User: What is the target?

Advisor: It is a Bacteroidota protein containing a NifU C-terminal domain, a family associated with iron-sulfur cluster assembly. The site is mostly helical, with hydrophobic side chains among charged ones and a loop alongside.

User: Here is the target sequence: MDKVEIREKVEKALEEIRPYLMNDGGNLSLISIDEDLTVNIRLEGNCVGCRINHMTMKLGVEETIRKYVPHIKGVVSVE

And the starting antibody Fv: VH: QVQLVQSGAEVKKPGSSVKVSCKASGYTSTRIYMHWVRQAPGQGLEWMGWIDDEEDEIQYNEKFKGRVTITADKSTSTAYMELSSLRSEDTAVYYCARLELFRFYWGQGTTVTVSS VL: DIQMTQSPSSLSASVGDRVTITCKASQNIGKWLAWYQQKPGKAPKSLISSASILESGVPSRFSGSGSGTDFTLTISSLQPEDFATYFCQQLVNNRLTFGQGTKVEIK

This is the structural model for those sequences.
Amino acid sequence: MDKVEIREKVEKALEEIRPYLMNDGGNLSLISIDEDLTVNIRLEGNCVGCRINHMTMKLGVEETIRKYVPHIKGVVSVE
Amino acid sequence: QVQLVQSGAEVKKPGSSVKVSCKASGYTSTRIYMHWVRQAPGQGLEWMGWIDDEEDEIQYNEKFKGRVTITADKSTSTAYMELSSLRSEDTAVYYCARLELFRFYWGQGTTVTVSS
Amino acid sequence: DIQMTQSPSSLSASVGDRVTITCKASQNIGKWLAWYQQKPGKAPKSLISSASILESGVPSRFSGSGSGTDFTLTISSLQPEDFATYFCQQLVNNRLTFGQGTKVEIK
């Protein structure tokens, strides 16, 4: 799977997640995907990450991305 | 579609132990993360603990004072909850539950009856 | 822990009635709240996620509202199949906490 295909699949996963975050006034965007397949995201808008804990973010976001790209190393929130 | 199938009903004596299984299917990931929740007759839902086998994390509700043990077997996609030193007040329906895309999916429940 | 307090504990209603159930969280949880329906001998069934997002296959007579600490589940016109117990749950952290439940009974 090449870098373009990986990015496209990650963005598709983020589209599944966005409605839940936007409902609380937040959003997220893809910043980068490292060579080791660490996915870097940014939480945007309302302070969504401040209210929900690591388990919810990790299982809600990371596992959804793994549905499309099973071999990601993990998801990191930058900022 | 996510499915959680639990082991069958159990009748136990006070002082014994029970081990309930919860098999997960319909996932693309082999990661086992699972909550255990119980409901005594006519009562509300009570969280017992949680496991995430990828992060090697286990949390328990301290109410059970070490009587609960939660484990996972990745090879069979199965989580287990064992409750020891059973008392009559442990009579309840025991549920496994799993978060997917900000929504919980529940097993069908396992009735455990503790009586003399 | 985040305490979830429902009211009322029970209510009696007739088919066609508008039913309102409230849930209060002990701290600000944004919109991260779920509502469940539970019938005797059955597991909880998801009705509403994120305070107001109706789950697939749930009739439109169900709606949820609120944010922060105060939340409401509404059934606009009660049907025979809606006599059940309803629970709220916070979705903020993995130490799961639930409202004590509201039993909706036939008047």

How should I read your answers?

Advisor: All structures and binding effects here are model predictions, not experimental findings. Numbering runs sequentially along each chain. Residues labelled heavy or light are the antibody's, and all others are the target's. Each variant is compared with the working design, the best so far.

User: Take glycine in place of heavy Asp56, which has no steady contact, and aspartate in place of light Val92, whose backbone hydrogen-bonds to Asn53. What is the expected effect?

Advisor: Binding is expected to diminish, so the starting design stays. The aspartate gains a salt bridge with Arg51 and hydrogen bonds to His54, while the glycine makes no steady contact. However, light Lys31 loses Asn23 and Asp24, and light Trp32 loses Tyr20, which may outweigh the gains.

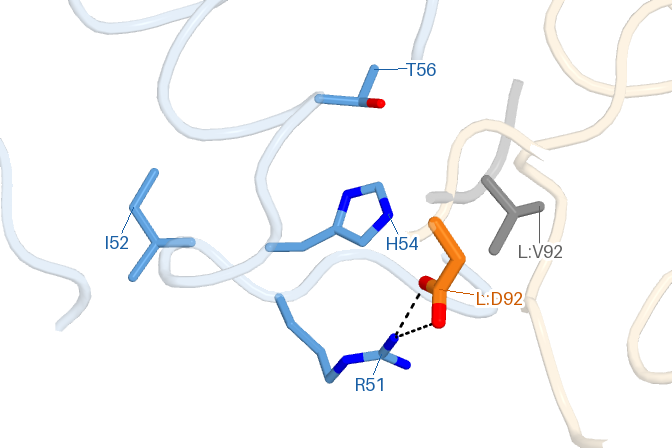
Aspartate in place of light Val92 near Arg51 and His54, with the old side chain gray, the new one orange and target residues blue. Only one of the repeated predictions is pictured each time, with dashes for its possible hydrogen bonds; the text counts only contacts that most of the models share.

User: Is it worth synthesizing a variant with leucine in place of both light Ile29, which grazes Arg51, and light Asn94, which rests against Met55?

Advisor: Yes, it is predicted to bind better, and it becomes the working design. Light Leu29 still only grazes Arg51, but light Leu94 packs against both Met55 and Thr56. A hydrophobic side chain plausibly suits that surface better than an amide, though neither mutation is tested alone.

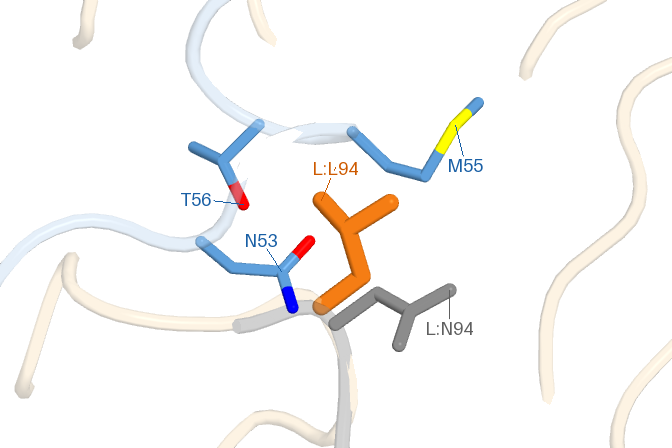
Leucine in place of light Asn94, with Asn53, Met55 and Thr56.

User: What is leucine in place of heavy Tyr33, which lies against Leu59, likely to do alongside aspartate in place of light Val92, still backbone-bonded to Asn53?

Advisor: The prediction is diminished binding, so neither is kept. Both contacts persist, but the aspartate finds no salt bridge, and heavy Arg31 loses its packing against Glu63. An unpaired charge or the missing aromatic ring could be responsible.

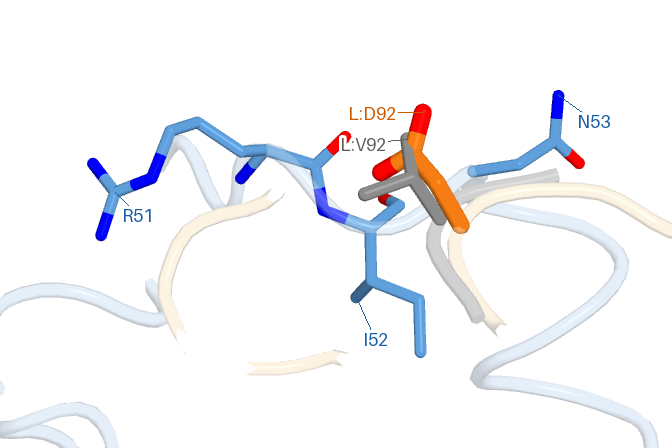
Aspartate in place of light Val92, with Arg51, Ile52 and Asn53.

User: Heavy Thr28 touches Pro70 and hydrogen-bonds to the Arg66 backbone, while heavy Arg103 only brushes Tyr20. What should I expect from asparagine and tryptophan in their respective places?

Advisor: Enhanced binding is expected, and both join the working design. The asparagine keeps Pro70 and bonds to the Lys67 backbone instead. The tryptophan packs against Tyr20 and hydrogen-bonds to it, plausibly making fuller use of that ring, although heavy Phe102 loses Met57 and Gly60.

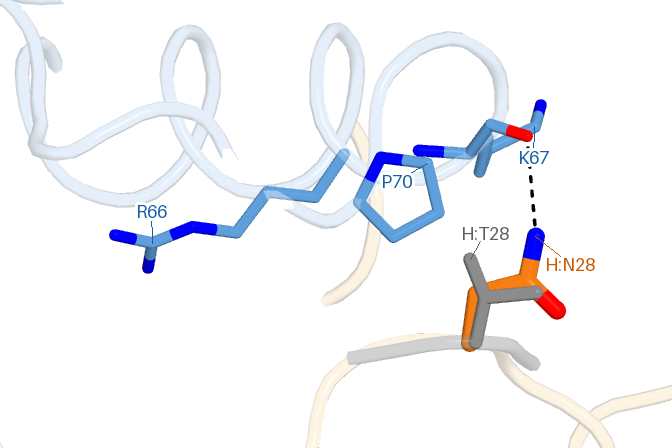
Asparagine in place of heavy Thr28, with Arg66, Lys67 and Pro70.

User: Consider threonine in place of heavy Ser29, valine in place of heavy Tyr33 and tyrosine in place of heavy Glu54. The serine bonds to Glu63 and touches Arg66, the tyrosine covers Leu59, and the glutamate pairs with Arg66 near Glu62 and Glu63. Worth making?

Advisor: No, it is predicted to bind worse. The valine still touches Leu59 and the new tyrosine bonds to the Lys73 backbone, but the threonine hardly reaches Glu63. Losing that hydrogen bond and the Arg66 salt bridge may explain the drop.

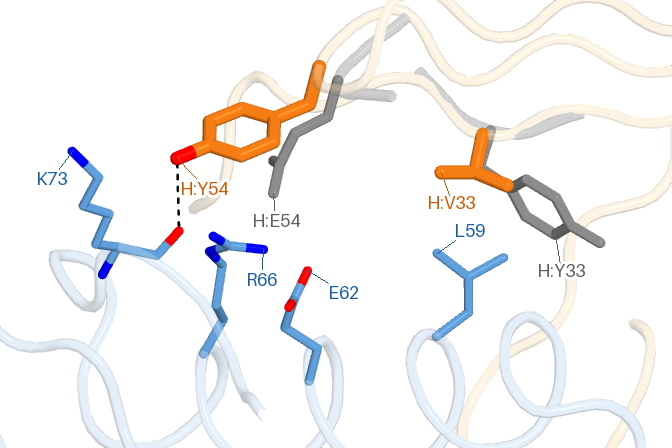
Tyrosine in place of heavy Glu54 and valine in place of heavy Tyr33, with Leu59, Arg66 and Lys73.

User: Heavy Arg98 pairs with Glu63, heavy Glu100 grazes it, and light Glu55 has no steady contact. What are lysine, phenylalanine and glutamine in their respective places likely to do?

Advisor: Little change is predicted, so the working design stands. The phenylalanine packs against Glu63 and Lys67, while the lysine and glutamine hold no steady contact. The added packing may offset the lost salt bridge.

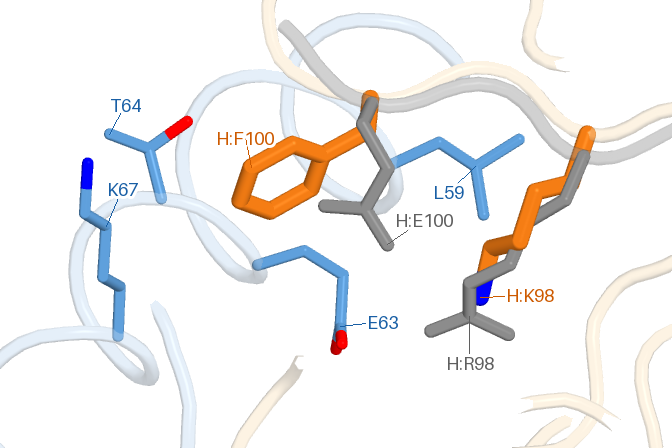
Phenylalanine in place of heavy Glu100 and lysine in place of heavy Arg98, with Glu63 and Lys67.

User: What is expected from phenylalanine in place of heavy Tyr33, aspartate in place of heavy Glu54 and lysine in place of heavy Arg98? The old residues contact Leu59, Arg66 and Glu63 respectively.

Advisor: They are expected to enhance binding, and all three carry forward. The phenylalanine keeps Leu59, and this time the lysine pairs with Glu63. The shorter aspartate retains the Arg66 salt bridge without approaching Glu62 and Glu63, which probably eases repulsion. Heavy Leu99, Leu101 and Phe102 also gain packing, so no single mutation earns the credit.

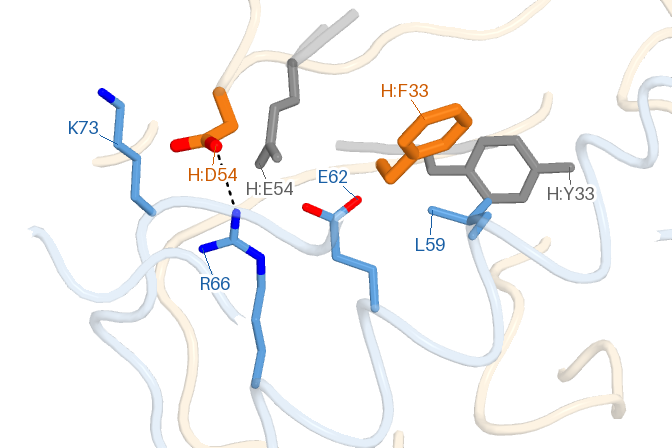
Aspartate in place of heavy Glu54 and phenylalanine in place of heavy Tyr33, with Leu59, Glu62 and Arg66.

User: Heavy Leu99 touches Thr56 and Leu59, heavy Glu100 now has no steady contact, and heavy Leu101 touches Glu16, Ile17, Tyr20 and Thr64. Is phenylalanine in place of the first two, with isoleucine in place of the third, worth synthesizing?

Advisor: No, its computed binding is far worse. Heavy Phe99 keeps only Leu59, heavy Phe100 meets Glu63, and the isoleucine keeps only Thr64. Light Trp32 also loses His54 and Met57, suggesting that reshaping this loop disturbs both chains' fit.

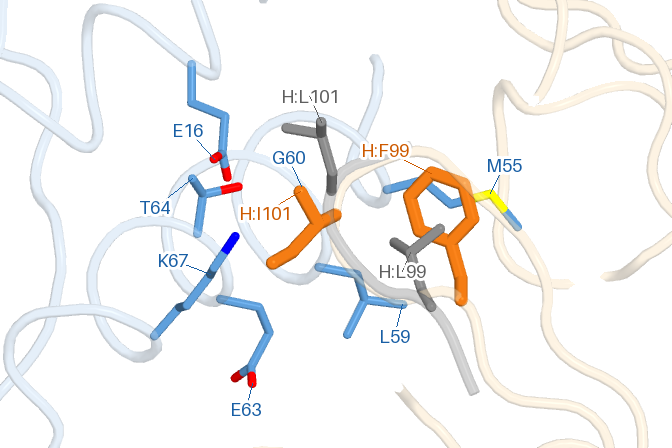
Isoleucine in place of heavy Leu101 and phenylalanine in place of heavy Leu99, with Glu16, Leu59 and Thr64.

User: What are just phenylalanine in place of heavy Leu99 and isoleucine in place of heavy Leu101 likely to do, given those same leucine contacts?

Advisor: They are predicted to diminish binding greatly. The phenylalanine trades Thr56 for Met55, and the isoleucine loses Glu16 and Ile17. Isoleucine branches closer to the backbone than leucine does, which may limit its reach along the helix.

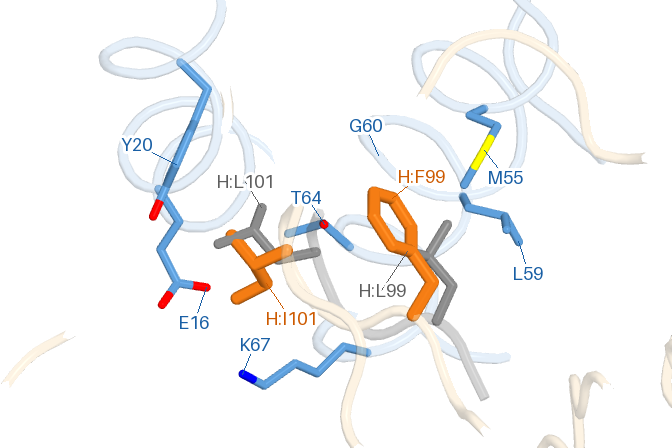
Isoleucine in place of heavy Leu101 and phenylalanine in place of heavy Leu99, with Glu16, Tyr20, Met55 and Leu59.

User: Take tyrosine in place of heavy Phe33, glutamine in place of light Leu29 and aspartate in place of light Ser52. The old residues pack against Leu59, graze Val48 and graze Asn23, respectively. What is the expected effect?

Advisor: The expected effect is weaker binding. The tyrosine keeps Leu59, the glutamine has no steady contact, and the aspartate bonds to Asn23. Light Trp32 and Val92 both lose His54, so the light-chain loops may be less well supported.

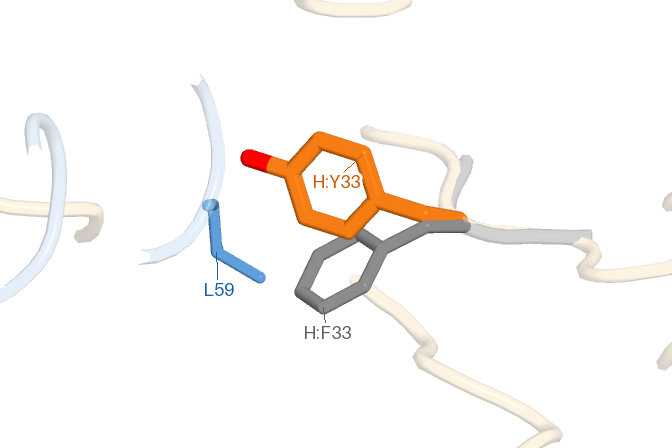
Tyrosine in place of heavy Phe33, with Leu59.

User: Is phenylalanine in place of heavy Glu100, which lacks steady contacts, worth making with isoleucine in place of heavy Leu101, which spans Glu16, Ile17, Tyr20 and Thr64?

Advisor: No, binding is predicted to be much worse. The phenylalanine reaches Glu63 and Lys67, but the isoleucine again loses Glu16 and Ile17. Heavy Phe102 and light Trp32 both leave Met57, suggesting a looser central fit.

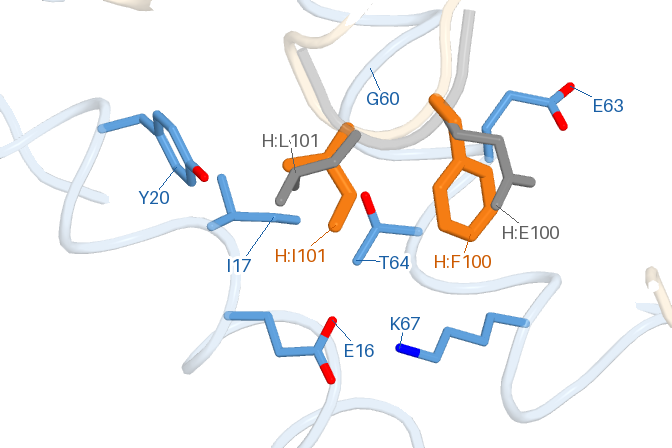
Isoleucine in place of heavy Leu101 and phenylalanine in place of heavy Glu100, with Glu16, Ile17, Glu63 and Lys67.

User: What is phenylalanine in place of both heavy Leu99, against Thr56 and Leu59, and heavy Glu100, without a steady partner, likely to do?

Advisor: Modelled binding drops sharply. Heavy Phe99 keeps both contacts and heavy Phe100 touches Glu63, but heavy Lys98 loses its salt bridge and heavy Leu101 leaves Ile17 and Tyr20. The rings may crowd the loop. Every pair from this trio fares badly, so no one mutation explains all the losses.

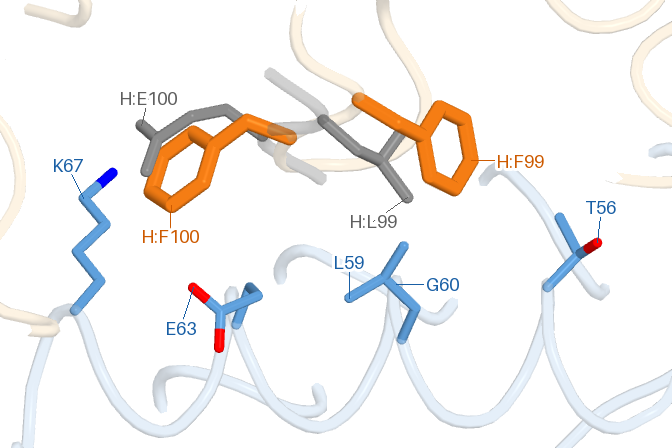
Phenylalanine in place of heavy Leu99 and heavy Glu100, with Thr56, Leu59 and Glu63.

User: Light Leu29 grazes Val48. Light Trp32 touches Tyr20, Leu21, Asp24, His54 and Met57, and hydrogen-bonds to Asp24. What is expected from isoleucine and lysine in their respective places?

Advisor: A large loss of binding is expected. The isoleucine has no steady contact, the lysine pairs with Asp24 and touches Asn53, and the antibody shifts on the target. One salt bridge probably cannot replace the broad surface of the indole ring.

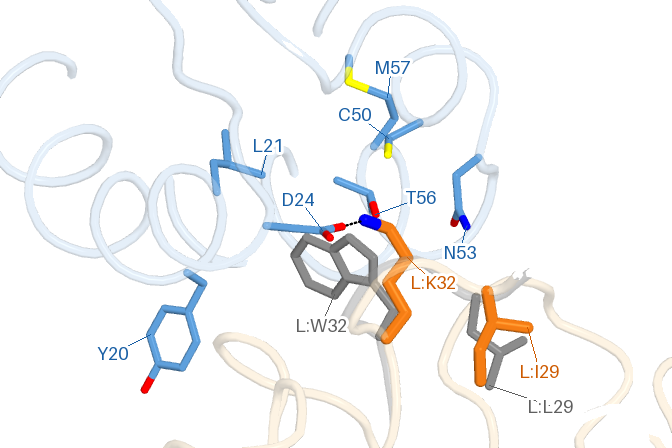
Lysine in place of light Trp32 and isoleucine in place of light Leu29, with Tyr20, Leu21, Asp24 and Asn53.

User: Is tyrosine in place of both that light Trp32 and light Val92, whose backbone bonds to His54, Met55 and Thr56, worth synthesizing?

Advisor: No, it is predicted to bind far worse. Light Tyr32 touches only Asp24 and Ile52, while light Tyr92 lies against Arg51 and Ile52 without those backbone bonds. An aromatic ring alone seems insufficient at position 32, and bulk at 92 may push the backbones apart.

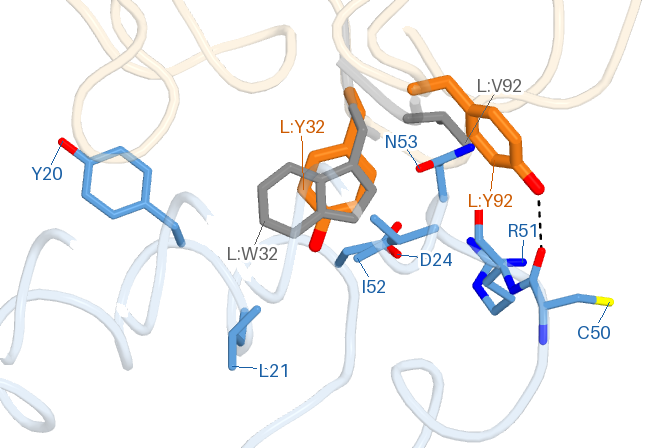
Tyrosine in place of light Trp32 and light Val92, with Tyr20, Asp24, Arg51 and Ile52.

User: Consider isoleucine in place of heavy Phe33, histidine in place of heavy Leu101 and alanine in place of light Lys31. These currently contact Leu59, the patch around Ile17, and Asp24, respectively. What is likely?

Advisor: The predicted result is much weaker binding. The isoleucine keeps Leu59, and the alanine keeps Asp24 and adds Asn23. The histidine bonds to the Glu16 backbone but loses Ile17, perhaps being too polar there. Heavy Asp54 also loses its salt bridge with Arg66.

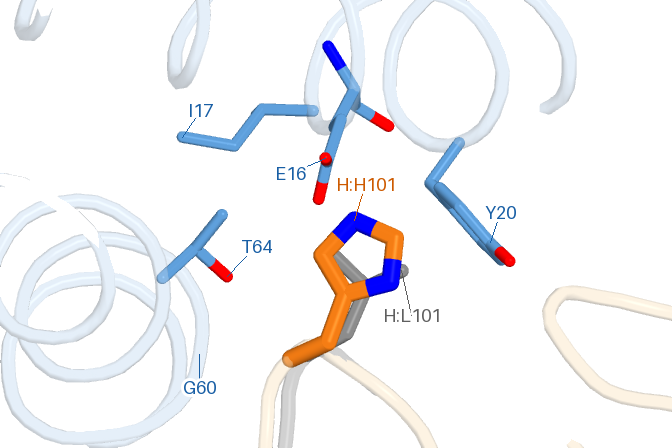
Histidine in place of heavy Leu101, with Glu16, Ile17, Tyr20 and Thr64.

User: What is the expected effect of arginine in place of heavy Leu99, against Thr56 and Leu59, with proline in place of light Ser50, whose backbone bonds to Asn23?

Advisor: Binding is expected to fall steeply. The arginine only skims Ile52, Thr56 and Glu63, and the proline touches Tyr20 but loses the Asn23 bond. A long, charged side chain probably suits the leucine's spot poorly, and proline may distort its loop.

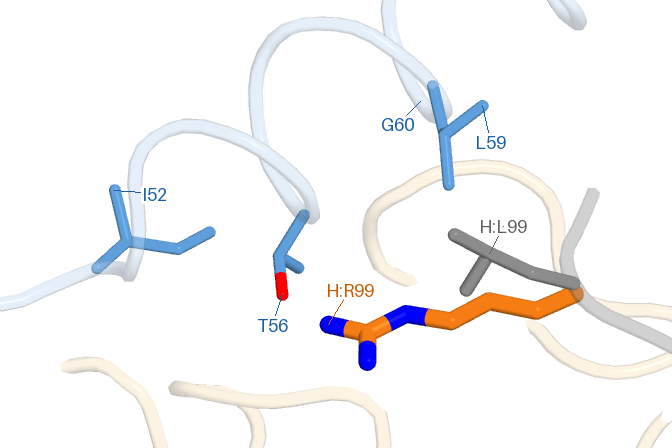
Arginine in place of heavy Leu99, with Ile52, Thr56 and Leu59.

User: Light Ile53 packs against Tyr20 and Asn23, and light Leu94 against Met55, Thr56 and Leu59. Are glutamine and aspartate in their respective places worth making?

Advisor: No, the variant is expected to bind much worse. The glutamine scarcely reaches its neighbours, and the aspartate keeps only Met55. Both positions seem to favor hydrophobic side chains, consistent with the earlier gain that included light Leu94.

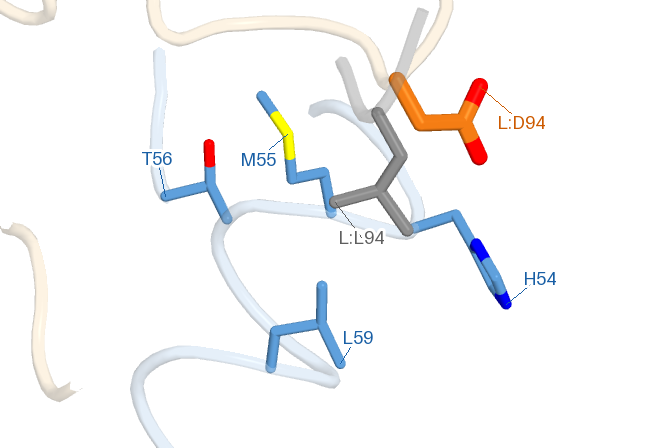
Aspartate in place of light Leu94, with Met55, Thr56 and Leu59.

User: What is tyrosine in place of light Trp32, with its broad contact around Tyr20 and Asp24, likely to do alongside leucine in place of light Ser50, which bonds to Asn23?

Advisor: The pair is predicted to diminish binding greatly. The tyrosine touches only Gly49, and the leucine trades the Asn23 bond for packing against Tyr20. Heavy Phe102 also loses Ile17 and Gly60, suggesting that the tryptophan helps seat both chains.

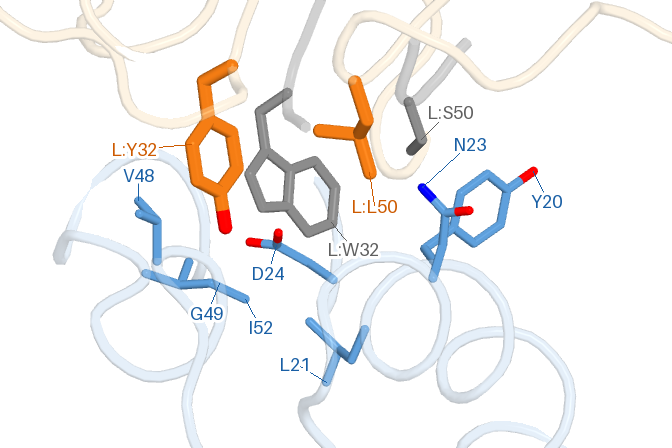
Tyrosine in place of light Trp32 and leucine in place of light Ser50, with Tyr20, Asn23, Asp24 and Gly49.

User: Which design is best overall?

Advisor: The working design, with heavy Asn28, Phe33, Asp54, Lys98 and Trp103 and light Leu29 and Leu94. It is predicted to bind far better than the start, with a confidently modelled interface.

Its sequence is: VH: QVQLVQSGAEVKKPGSSVKVSCKASGYNSTRIFMHWVRQAPGQGLEWMGWIDDDEDEIQYNEKFKGRVTITADKSTSTAYMELSSLRSEDTAVYYCAKLELFWFYWGQGTTVTVSS VL: DIQMTQSPSSLSASVGDRVTITCKASQNLGKWLAWYQQKPGKAPKSLISSASILESGVPSRFSGSGSGTDFTLTISSLQPEDFATYFCQQLVNLRLTFGQGTKVEIK

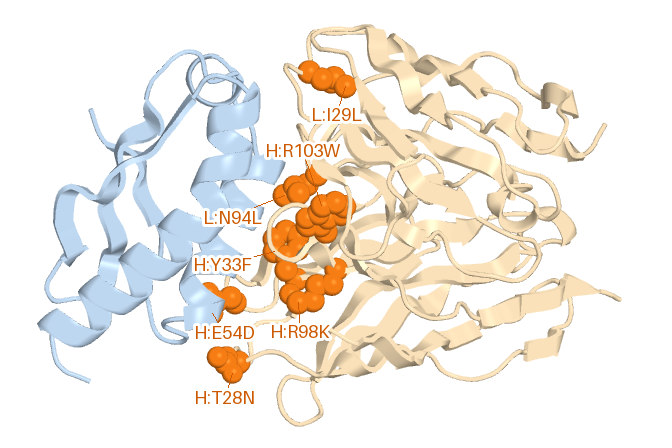
The final complex, with the target pale blue, the binder pale orange and side chains that differ from the start as orange spheres.

User: What does this target want from a binder?

Advisor: The predictions favor a closely fitted hydrophobic centre. Heavy Leu101 and Phe102 cover Ile17 and Tyr20, with heavy Trp103 and light Ile53 also against Tyr20. Light Trp32 spans Tyr20, Leu21, His54 and Met57 while bonding to Asp24. Heavy Phe33, heavy Leu99 and light Leu94 share Leu59, and both leucines reach Thr56.

At the edges, they favor positive heavy Arg31 and Lys98 facing Glu63, a short acid at heavy 54 for Arg66, and backbone hydrogen bonds from light Ser50 to Asn23 and from light Val92 to residues 54 through 56.

They disfavor replacing light Trp32, enlarging or reshaping heavy Leu99 and Leu101, and putting charge at light 92 or 94. Since every variant combines mutations, these individual preferences remain inferences.